# Substitutions in a minibinder against a *Myroides* lipocalin-like domain-containing protein

The target was a lipocalin-like domain-containing protein from *Myroides*.

Target sequence: MRRLSVLLLICVFSLFYSCSNDDNSTEGKIEKEWIAFVQKHLIGDWTPKSIEVKPLVGAPVFSTPYPNQPNCKSDILRFEKNFTGTFNQNSSDCQLKINKFKWNHRLGELIFTLENGLEVKAVLLKKSANNLVFAIPVIEIMPIIEKLYPQIVNVDPITLKLLHLKISLEK

Starting minibinder sequence: SMLDFLKKILNKLKTQAYQIDHEIDELKSSGNSEEAKKEIKKLKPILQAIAIMIIFIFLLIPELSQ

Here is the predicted structure of the unmutated complex.
């Protein structure tokens, strides 16, 4: 028995109920602060500090300091005013690989367009002049996650769709 | 289209879930005071309801699970 219409109605009702309680106190303020953050602070160089893989509810399933190459300069996430950017990544011999991207922003999100055309949507979780935290659904970046946490390939599909990557960076 | 509308709802639910989860993490890391514990107790049920709604959407409309 399929009750798609009834379940969708329940989901929509719950969304409206939640929005009524949260939008008046939280979401509108976060949007304004996020826009100001993008205009004033996002541009520049950010050093990744930690990575976590987390479910929607519960403890992280994987957590690590960002794995910079030993004896090399730190990897750098760079945002430019012209909506381009680079991820400057050192290999084990300190050779620098520059991964270009385009970016945009809307409603508390960063949208990365990679050189292969893939869009990655990141939710901005923390804003300050020197701290950046964002979340990316794991399914949008599986090749990257598989390198960081190889056991992810053994996670069931429903659980996998509920996992997100949480990245902390400093300026 | 209906699929695009549902993708929009799903994105809003995910964003809310990530924000609430992060707020809980910050409350825990701030010393976990009695006021922080009270706020966490308020936020957890909301997060669980959102997670349940996301799970139902994925189970009923597999095209949305990417």
């Amino acid at each position: 028995m399929r009750r798609l219409s009834v379940l969708l109605l329940i989901c929509v009702f719950s969304l409206f109920y939640s929005c009524s309680n949260d939008d008046n106190s939280t979401e509108g303020k976060i949007e304004k602060e996020w826009i100001a953050f993008v205009q004033k602070h996002l541009i520049g160089d950010w050093t990744p500090k930690s990575i976590e893989v987390k479910p929607l509810v519960g403890a992280p399933v994987f957590s690590t300091p960002y794995p910079n190459q030993p004896n090399c300069k730190s990897d750098i996430l760079r945002f430019e005013k012209n909506f381009t950017g680079t991820f400057n990544q050192n290999s084990s011999d300190c050779q620098l690989k520059i991964n270009k991207f385009k970016w945009n922003h809307r409603l508390g999100e960063l949208i990365f367009t990679l050189e292969n055309g893939l869009e990655v949507k990141a939710v901005l979780l923390k804003k300050s002049a020197n701290n950046l935290v964002f979340a990316i659904p794991v399914i949008e970046i599986m090749p990257i996650i598989e390198k960081l946490y190889p056991q992810i390939v053994n996670v069931d599909p429903i659980t996998l769709k509920l996992l997100h990557l949480k990245i902390s960076l400093e300026k | 289209s209906m699929l695009d509308f549902l993708k929009k709802i799903l994105n809003k639910l995910k964003t809310q879930a990530y924000q609430i989860d992060h707020e809980i993490d910050e409350l825990k890391s701030s010393g976990n005071s009695e006021e922080a514990k009270k706020e966490i107790k308020k936020l957890k049920p909301i997060l669980q309801a959102i997670a349940i709604m996301i799970i139902f959407i994925f189970l009923l409309i597999p095209e949305l699970s990417q």

All structures and binding effects described here were computed predictions, not experimental findings.

## 1. Y to M at position 18

Think of Y to M at position 18, in the binder's first helix, as neutral for predicted binding. Neither design could be placed reliably on the target, so there were no contacts to compare. The starting sequence remained the template, the best design so far and the basis of the next mutant.

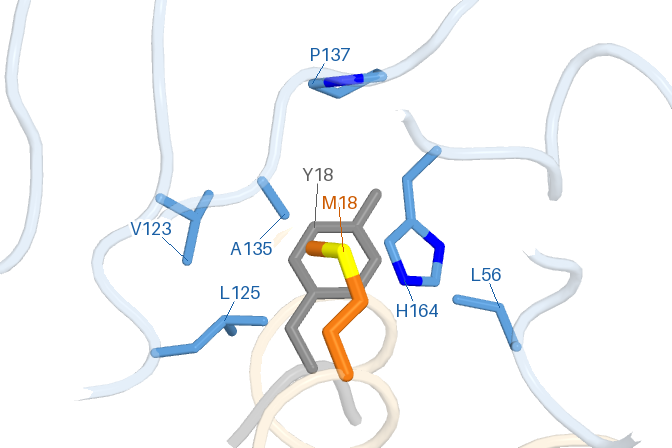
Y to M at position 18, with the old side chain gray, the new one orange, and target residues including L56, V123 and H164 blue. In every panel, a dashed line is a polar contact in that particular model; the text goes by what most predictions agree on, which may be fewer bonds.

## 2. D to S at position 21 and H to Y at position 22

Against the template, the mutant with D to S at position 21 and H to Y at position 22 won by a wide margin on predicted affinity. A defined complex emerged, in which binder S21 touched target L56 and hydrogen-bonded to its backbone, while binder Y22 lay against target L125, K126 and K166.

A small hydroxyl may approach that backbone more easily than a carboxylate, and an aromatic ring suits leucine and the hydrocarbon stems of lysines. Neither substitution could be credited alone, and both entered the template.

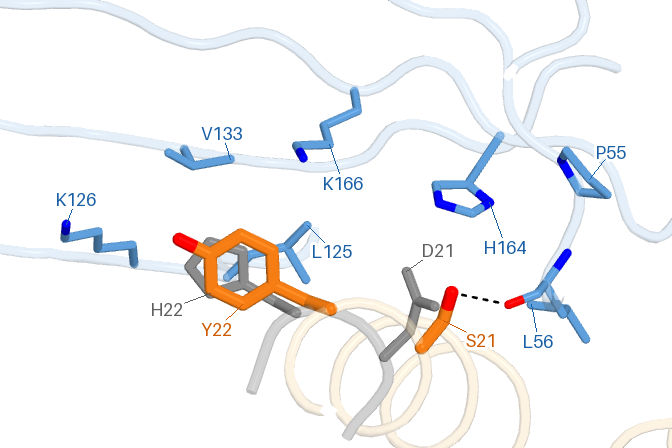
D to S at position 21 and H to Y at position 22, with target L56, L125, K126 and K166.

## 3. I to R at position 57

With I to R at position 57, in the second helix, modelled engagement of the target waned sharply. Binder I57 had rested on target F13, whereas the mutant had no reliable placement. A charged group was probably ill suited to this nonpolar target helix.

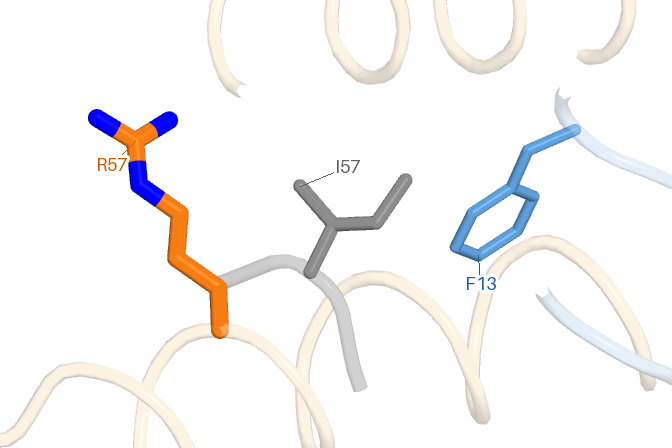
I to R at position 57, overlaid on the template's pose, with target F13.

## 4. P to E at position 62

Think of P to E at position 62 as an upgrade to predicted binding. The proline, late in the second helix, had made no lasting target contact. Glutamate formed a salt bridge with target K161, although binder F56 lost contact with target L9. The gain could have come from the charge pair or simply from relieving the helix of proline. E62 was carried forward.

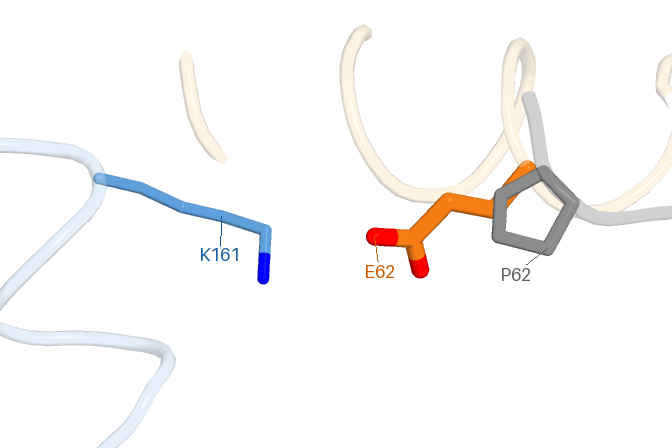
P to E at position 62, with target K161.

## 5. A to P at position 51

Against the template, the mutant with A to P at position 51 lost heavily on predicted affinity. Alanine had touched target L162, and proline reached both L162 and L56, so lost contacts did not explain the result. Proline lacks a backbone amide hydrogen and probably strained the middle of the second helix.

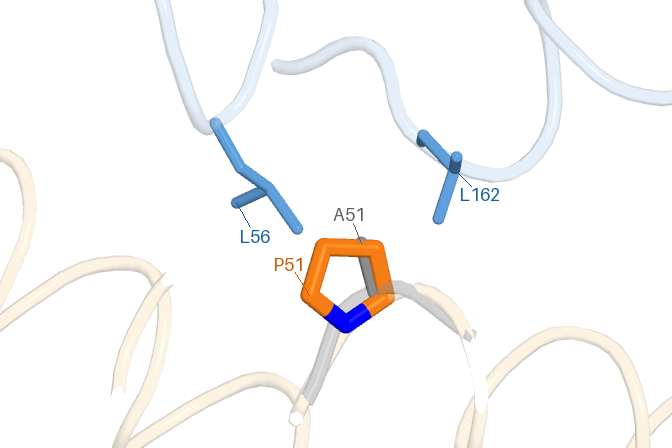
A to P at position 51, with target L56 and L162.

## 6. F to R at position 5 and Y to N at position 18

After F to R at position 5 and Y to N at position 18, computed engagement fell steeply, leaving no well-defined complex. Binder F5 had only grazed target S14, but binder Y18 had nestled among target L56, V123, A135, P137 and H164. A short, polar asparagine probably could not fill that largely nonpolar site, though the arginine may also have contributed.

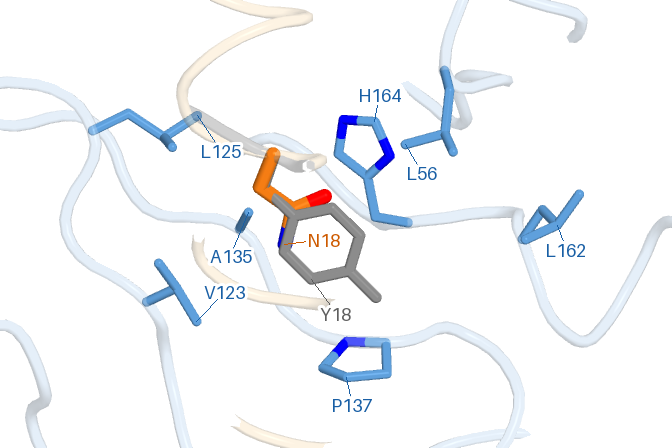
Y to N at position 18, overlaid on the template's pose, with target L56, V123, A135, P137 and H164.

## 7. N to W at position 11

N to W at position 11 amounted to an upgrade in predicted binding. Asparagine, in the first helix, had merely brushed target E109. Tryptophan hydrogen-bonded to that residue and spread across target E109, K121, A122, V123 and P137. The indole appeared to suit this mixed surface by pairing a broad nonpolar face with an NH donor. W11 joined the template.

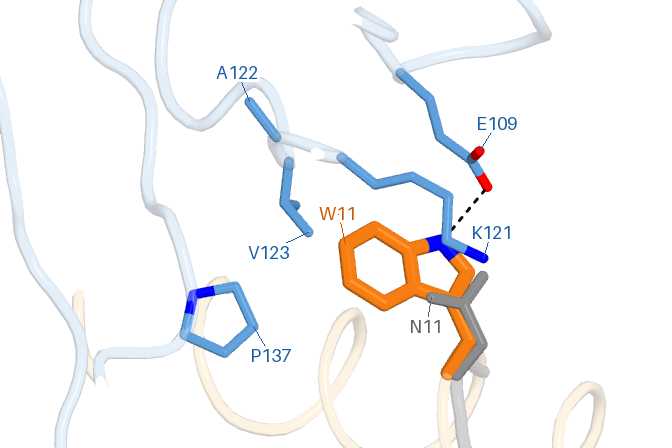
N to W at position 11, with target E109, K121, A122, V123 and P137.

## 8. A to K at position 17 and Y to L at position 22

The mutant with A to K at position 17 and Y to L at position 22 lost badly to the template on predicted affinity. Binder A17 had contacted target L56, and binder Y22 had covered target L125, K126 and K166, but the mutant found no dependable position. Lysine may have crowded target L56, leucine may have replaced the ring poorly, or both.

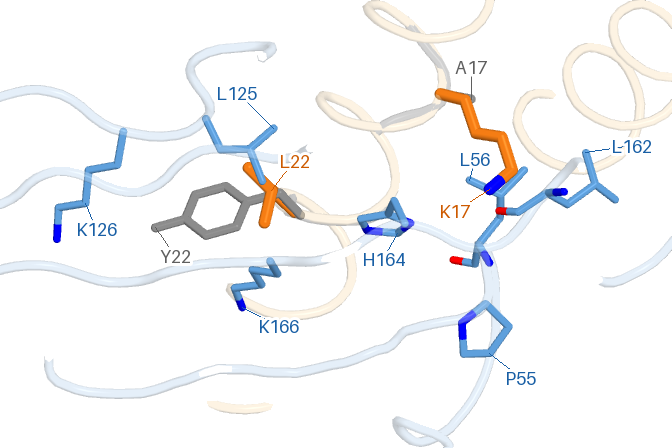
A to K at position 17 and Y to L at position 22, overlaid on the template's pose, with target L56, L125, K126 and K166.

## 9. F to Y at position 58

With F to Y at position 58, modelled engagement persisted essentially unchanged. Phenylalanine had met target I139 and K161, and tyrosine kept only K161. In the first helix, binder L13 and Q16 gained contact with target F16, and binder K14 formed a salt bridge with target E140, while binder I9 left target V12. These changes may have offset one another, and the template kept F58.

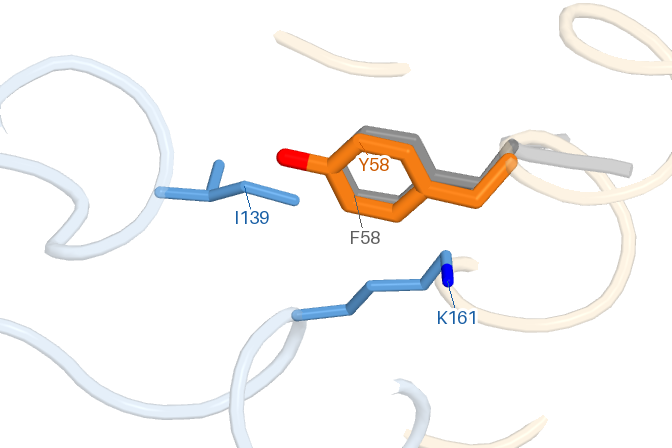
F to Y at position 58, with target I139 and K161.

## 10. Q to K at position 19

Think of Q to K at position 19 as a neutral substitution for predicted binding. Glutamine had skimmed target V123, L124 and L125, and lysine settled against V123. With no new charge pair, that contact apparently added little, and Q19 stayed.

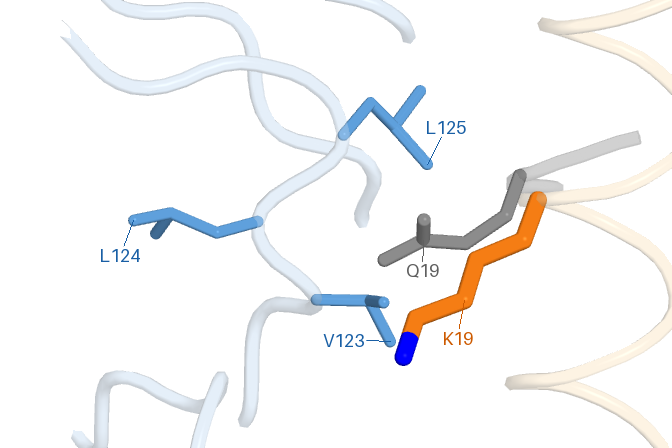
Q to K at position 19, with target V123, L124 and L125.

## 11. P to K at position 45

Against the template, the mutant with P to K at position 45 tied on predicted affinity. Neither residue held a target contact from this second-helix site, and the separation of binder I9 from target V12 carried no evident cost. The proline was retained.

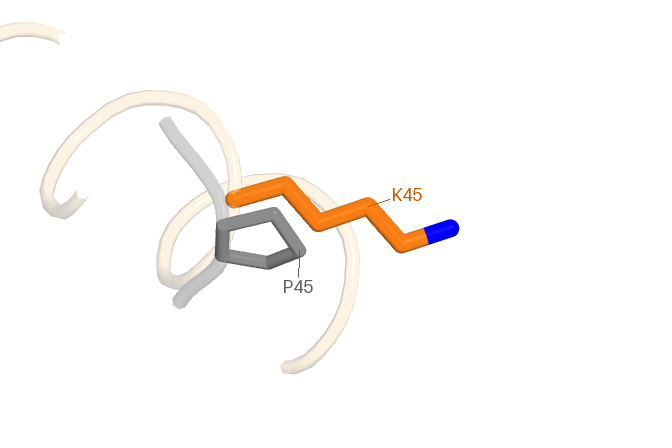
P to K at position 45, with no target residue close enough to draw.

## 12. K to Q at position 28

Computed engagement held steady after K to Q at position 28, in the first helix. Neither side chain engaged the target consistently, which probably made the charge dispensable. Binder I9 again parted from target V12, and the template stood.

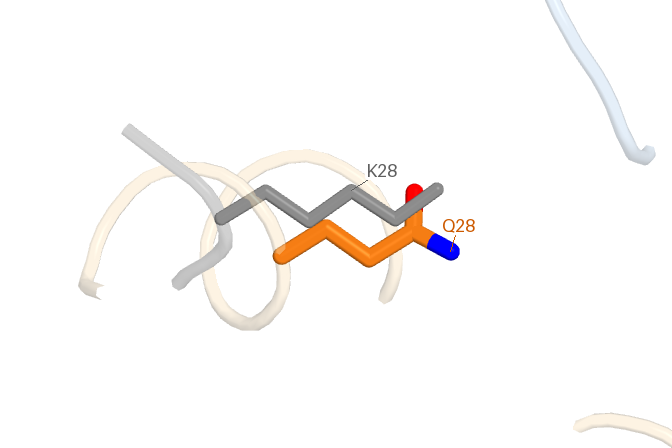
K to Q at position 28, with no target residue near enough to show.

## 13. F to I at position 5 and Y to R at position 18

Together, F to I at position 5 and Y to R at position 18 were a severe downgrade to predicted binding. In the template, binder F5 lay on target F13 and binder Y18 occupied the site around target V123 and A135. The mutant could not be placed reliably. Burying a charge at position 18 was a plausible cause, although its effect was not isolated.

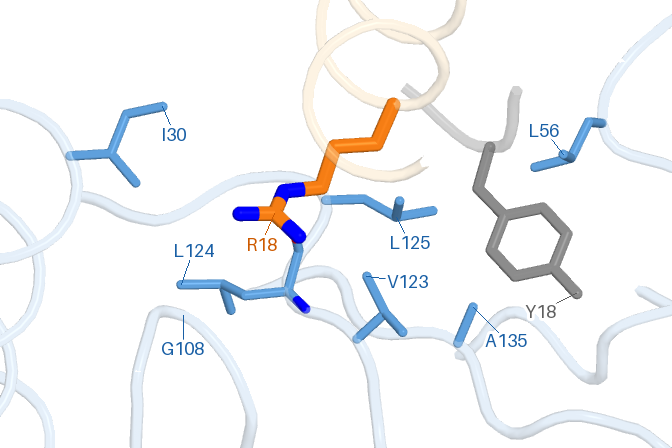
Y to R at position 18, overlaid on the template's pose, with target L56, V123, L125 and A135.

## 14. Y to H at position 18 and K to Q at position 44

Against the template, the mutant with Y to H at position 18 and K to Q at position 44 lost by a wide margin on predicted affinity. No convincing complex remained. Binder K44 had only grazed target V57, so the likelier cause was the smaller, more polar histidine failing to reproduce tyrosine's fit among target L56, V123 and their neighbours.

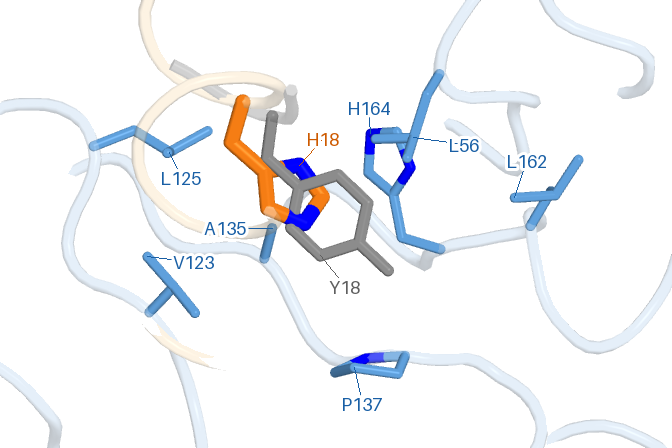
Y to H at position 18, overlaid on the template's pose, with target L56, V123, P137 and H164.

## 15. M to Q at position 53 and F to Y at position 58

With M to Q at position 53 and F to Y at position 58, modelled engagement stayed about the same. Position 53 exchanged target L15 for F13, and position 58 kept target K161 but lost I139. Binder K12 gained target Y17, binder K14 formed a salt bridge with target E140, and binder I9 lost target V12. The trade appeared even, and neither substitution was kept.

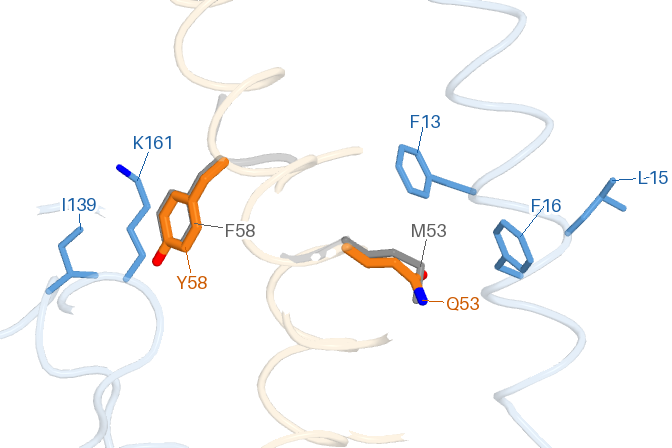
M to Q at position 53 and F to Y at position 58, with target F13, L15, I139 and K161.

## 16. Y to F at position 22 and A to V at position 51

Think of Y to F at position 22 with A to V at position 51 as a downgrade to predicted binding. Phenylalanine kept tyrosine's partners and added target V133, while valine met target L56 instead of L162. Binder W11, I54 and I55 lost target A122, L162 and I158, respectively. The branched valine may have pushed the second helix away, though a cost from removing the tyrosine hydroxyl could not be excluded.

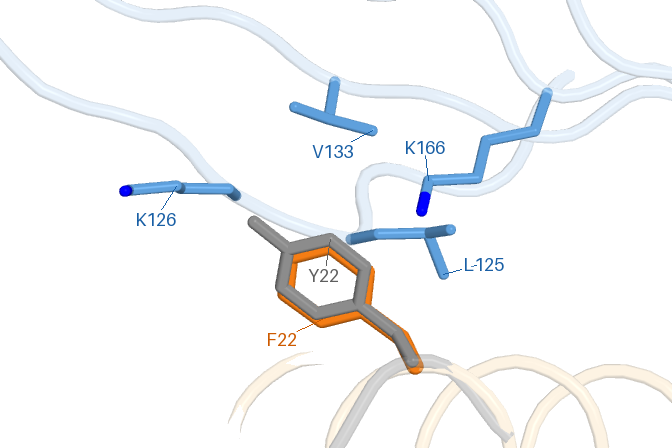
Y to F at position 22, with target L125, K126, V133 and K166.

## 17. E to Q at position 62

The mutant with E to Q at position 62 tied with the template on predicted affinity. The salt bridge to target K161 vanished, as did the contact of binder I9 with target V12. This suggested that the earlier gain at position 62 owed more to removing proline than to adding charge. E62 stayed.

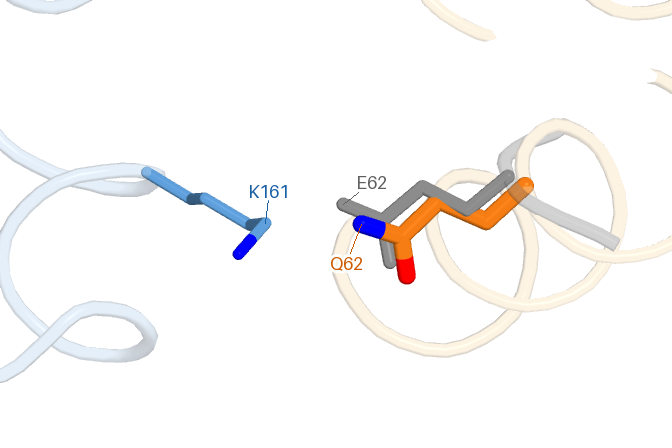
E to Q at position 62, with target K161.

## 18. L to N at position 47

With L to N at position 47, computed engagement waned greatly. Leucine, in the second helix, had pressed against target loop residues L56 and V57, whereas asparagine scarcely reached target L56 and L162. The binder shifted, its D25 forming a salt bridge with target K166 and its L43 meeting target V57, while its I9, W11 and A51 lost target V12, A122 and L162, respectively. Nonpolar bulk here apparently helped hold the binder in register.

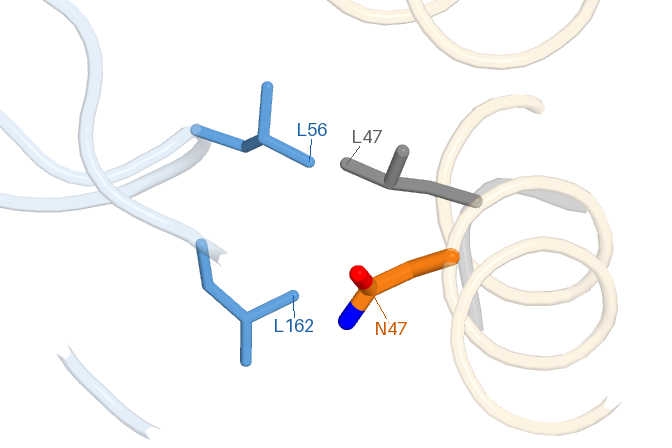
L to N at position 47, with the template overlaid on the new pose beside target L56 and L162.

## 19. E to P at position 34 and E to Q at position 63

E to P at position 34 with E to Q at position 63 was neutral for predicted binding. Neither position held a target contact before or after. Proline was perhaps tolerated because it lay near the start of the second helix. Neither substitution was adopted.

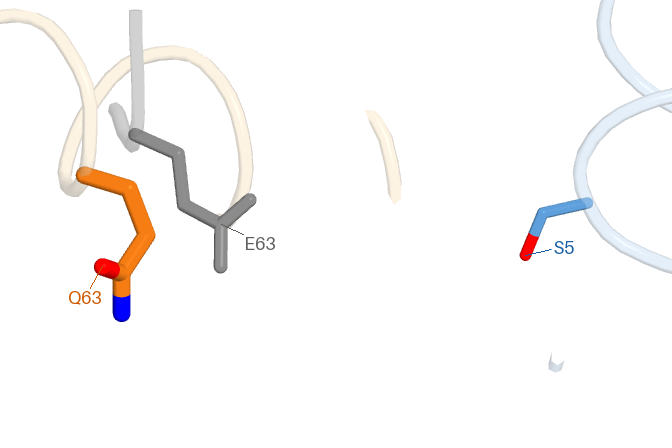
E to Q at position 63, with target S5.

## The final design and what the predictions favored

The best design was mutant 7, which carried W11, S21, Y22 and E62 and was predicted to bind far better than the starting sequence.

Final sequence: SMLDFLKKILWKLKTQAYQISYEIDELKSSGNSEEAKKEIKKLKPILQAIAIMIIFIFLLIEELSQ

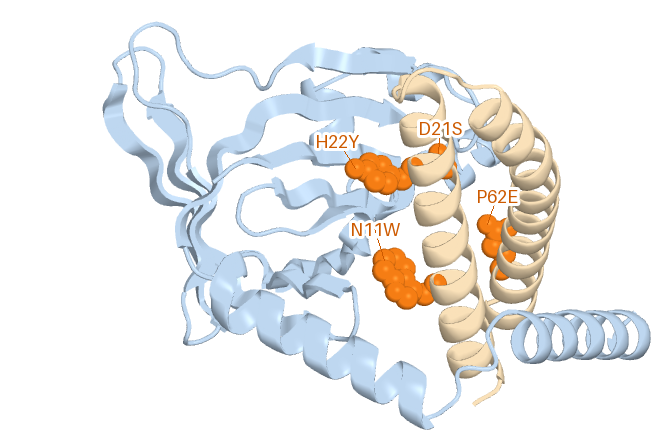
The whole final complex, with the target pale blue, the binder pale orange, and side chains that differ from the start as orange spheres.

On the binder's first helix, the predictions favored large aromatic side chains facing the target's strands: W11 by target E109 and V123, Y18 among target L56, V123, A135, P137 and H164, and Y22 over target L125, K126 and K166. Around target L56, they favored the binder's small A17, hydrogen-bonding S21 and nonpolar L47.

Further along the second helix, they favored a small alanine at position 51 against target L162 and a nonpolar residue at position 57, which finally lay against target V12. Position 58 accepted phenylalanine or tyrosine, and position 62 glutamate or glutamine.

They disfavored proline at positions 51 and 62, asparagine at 47 and arginine at 57. Asparagine, histidine or arginine at 18, lysine at 17, leucine at 22 and valine at 51 also appeared best avoided, although each was tested only alongside another substitution.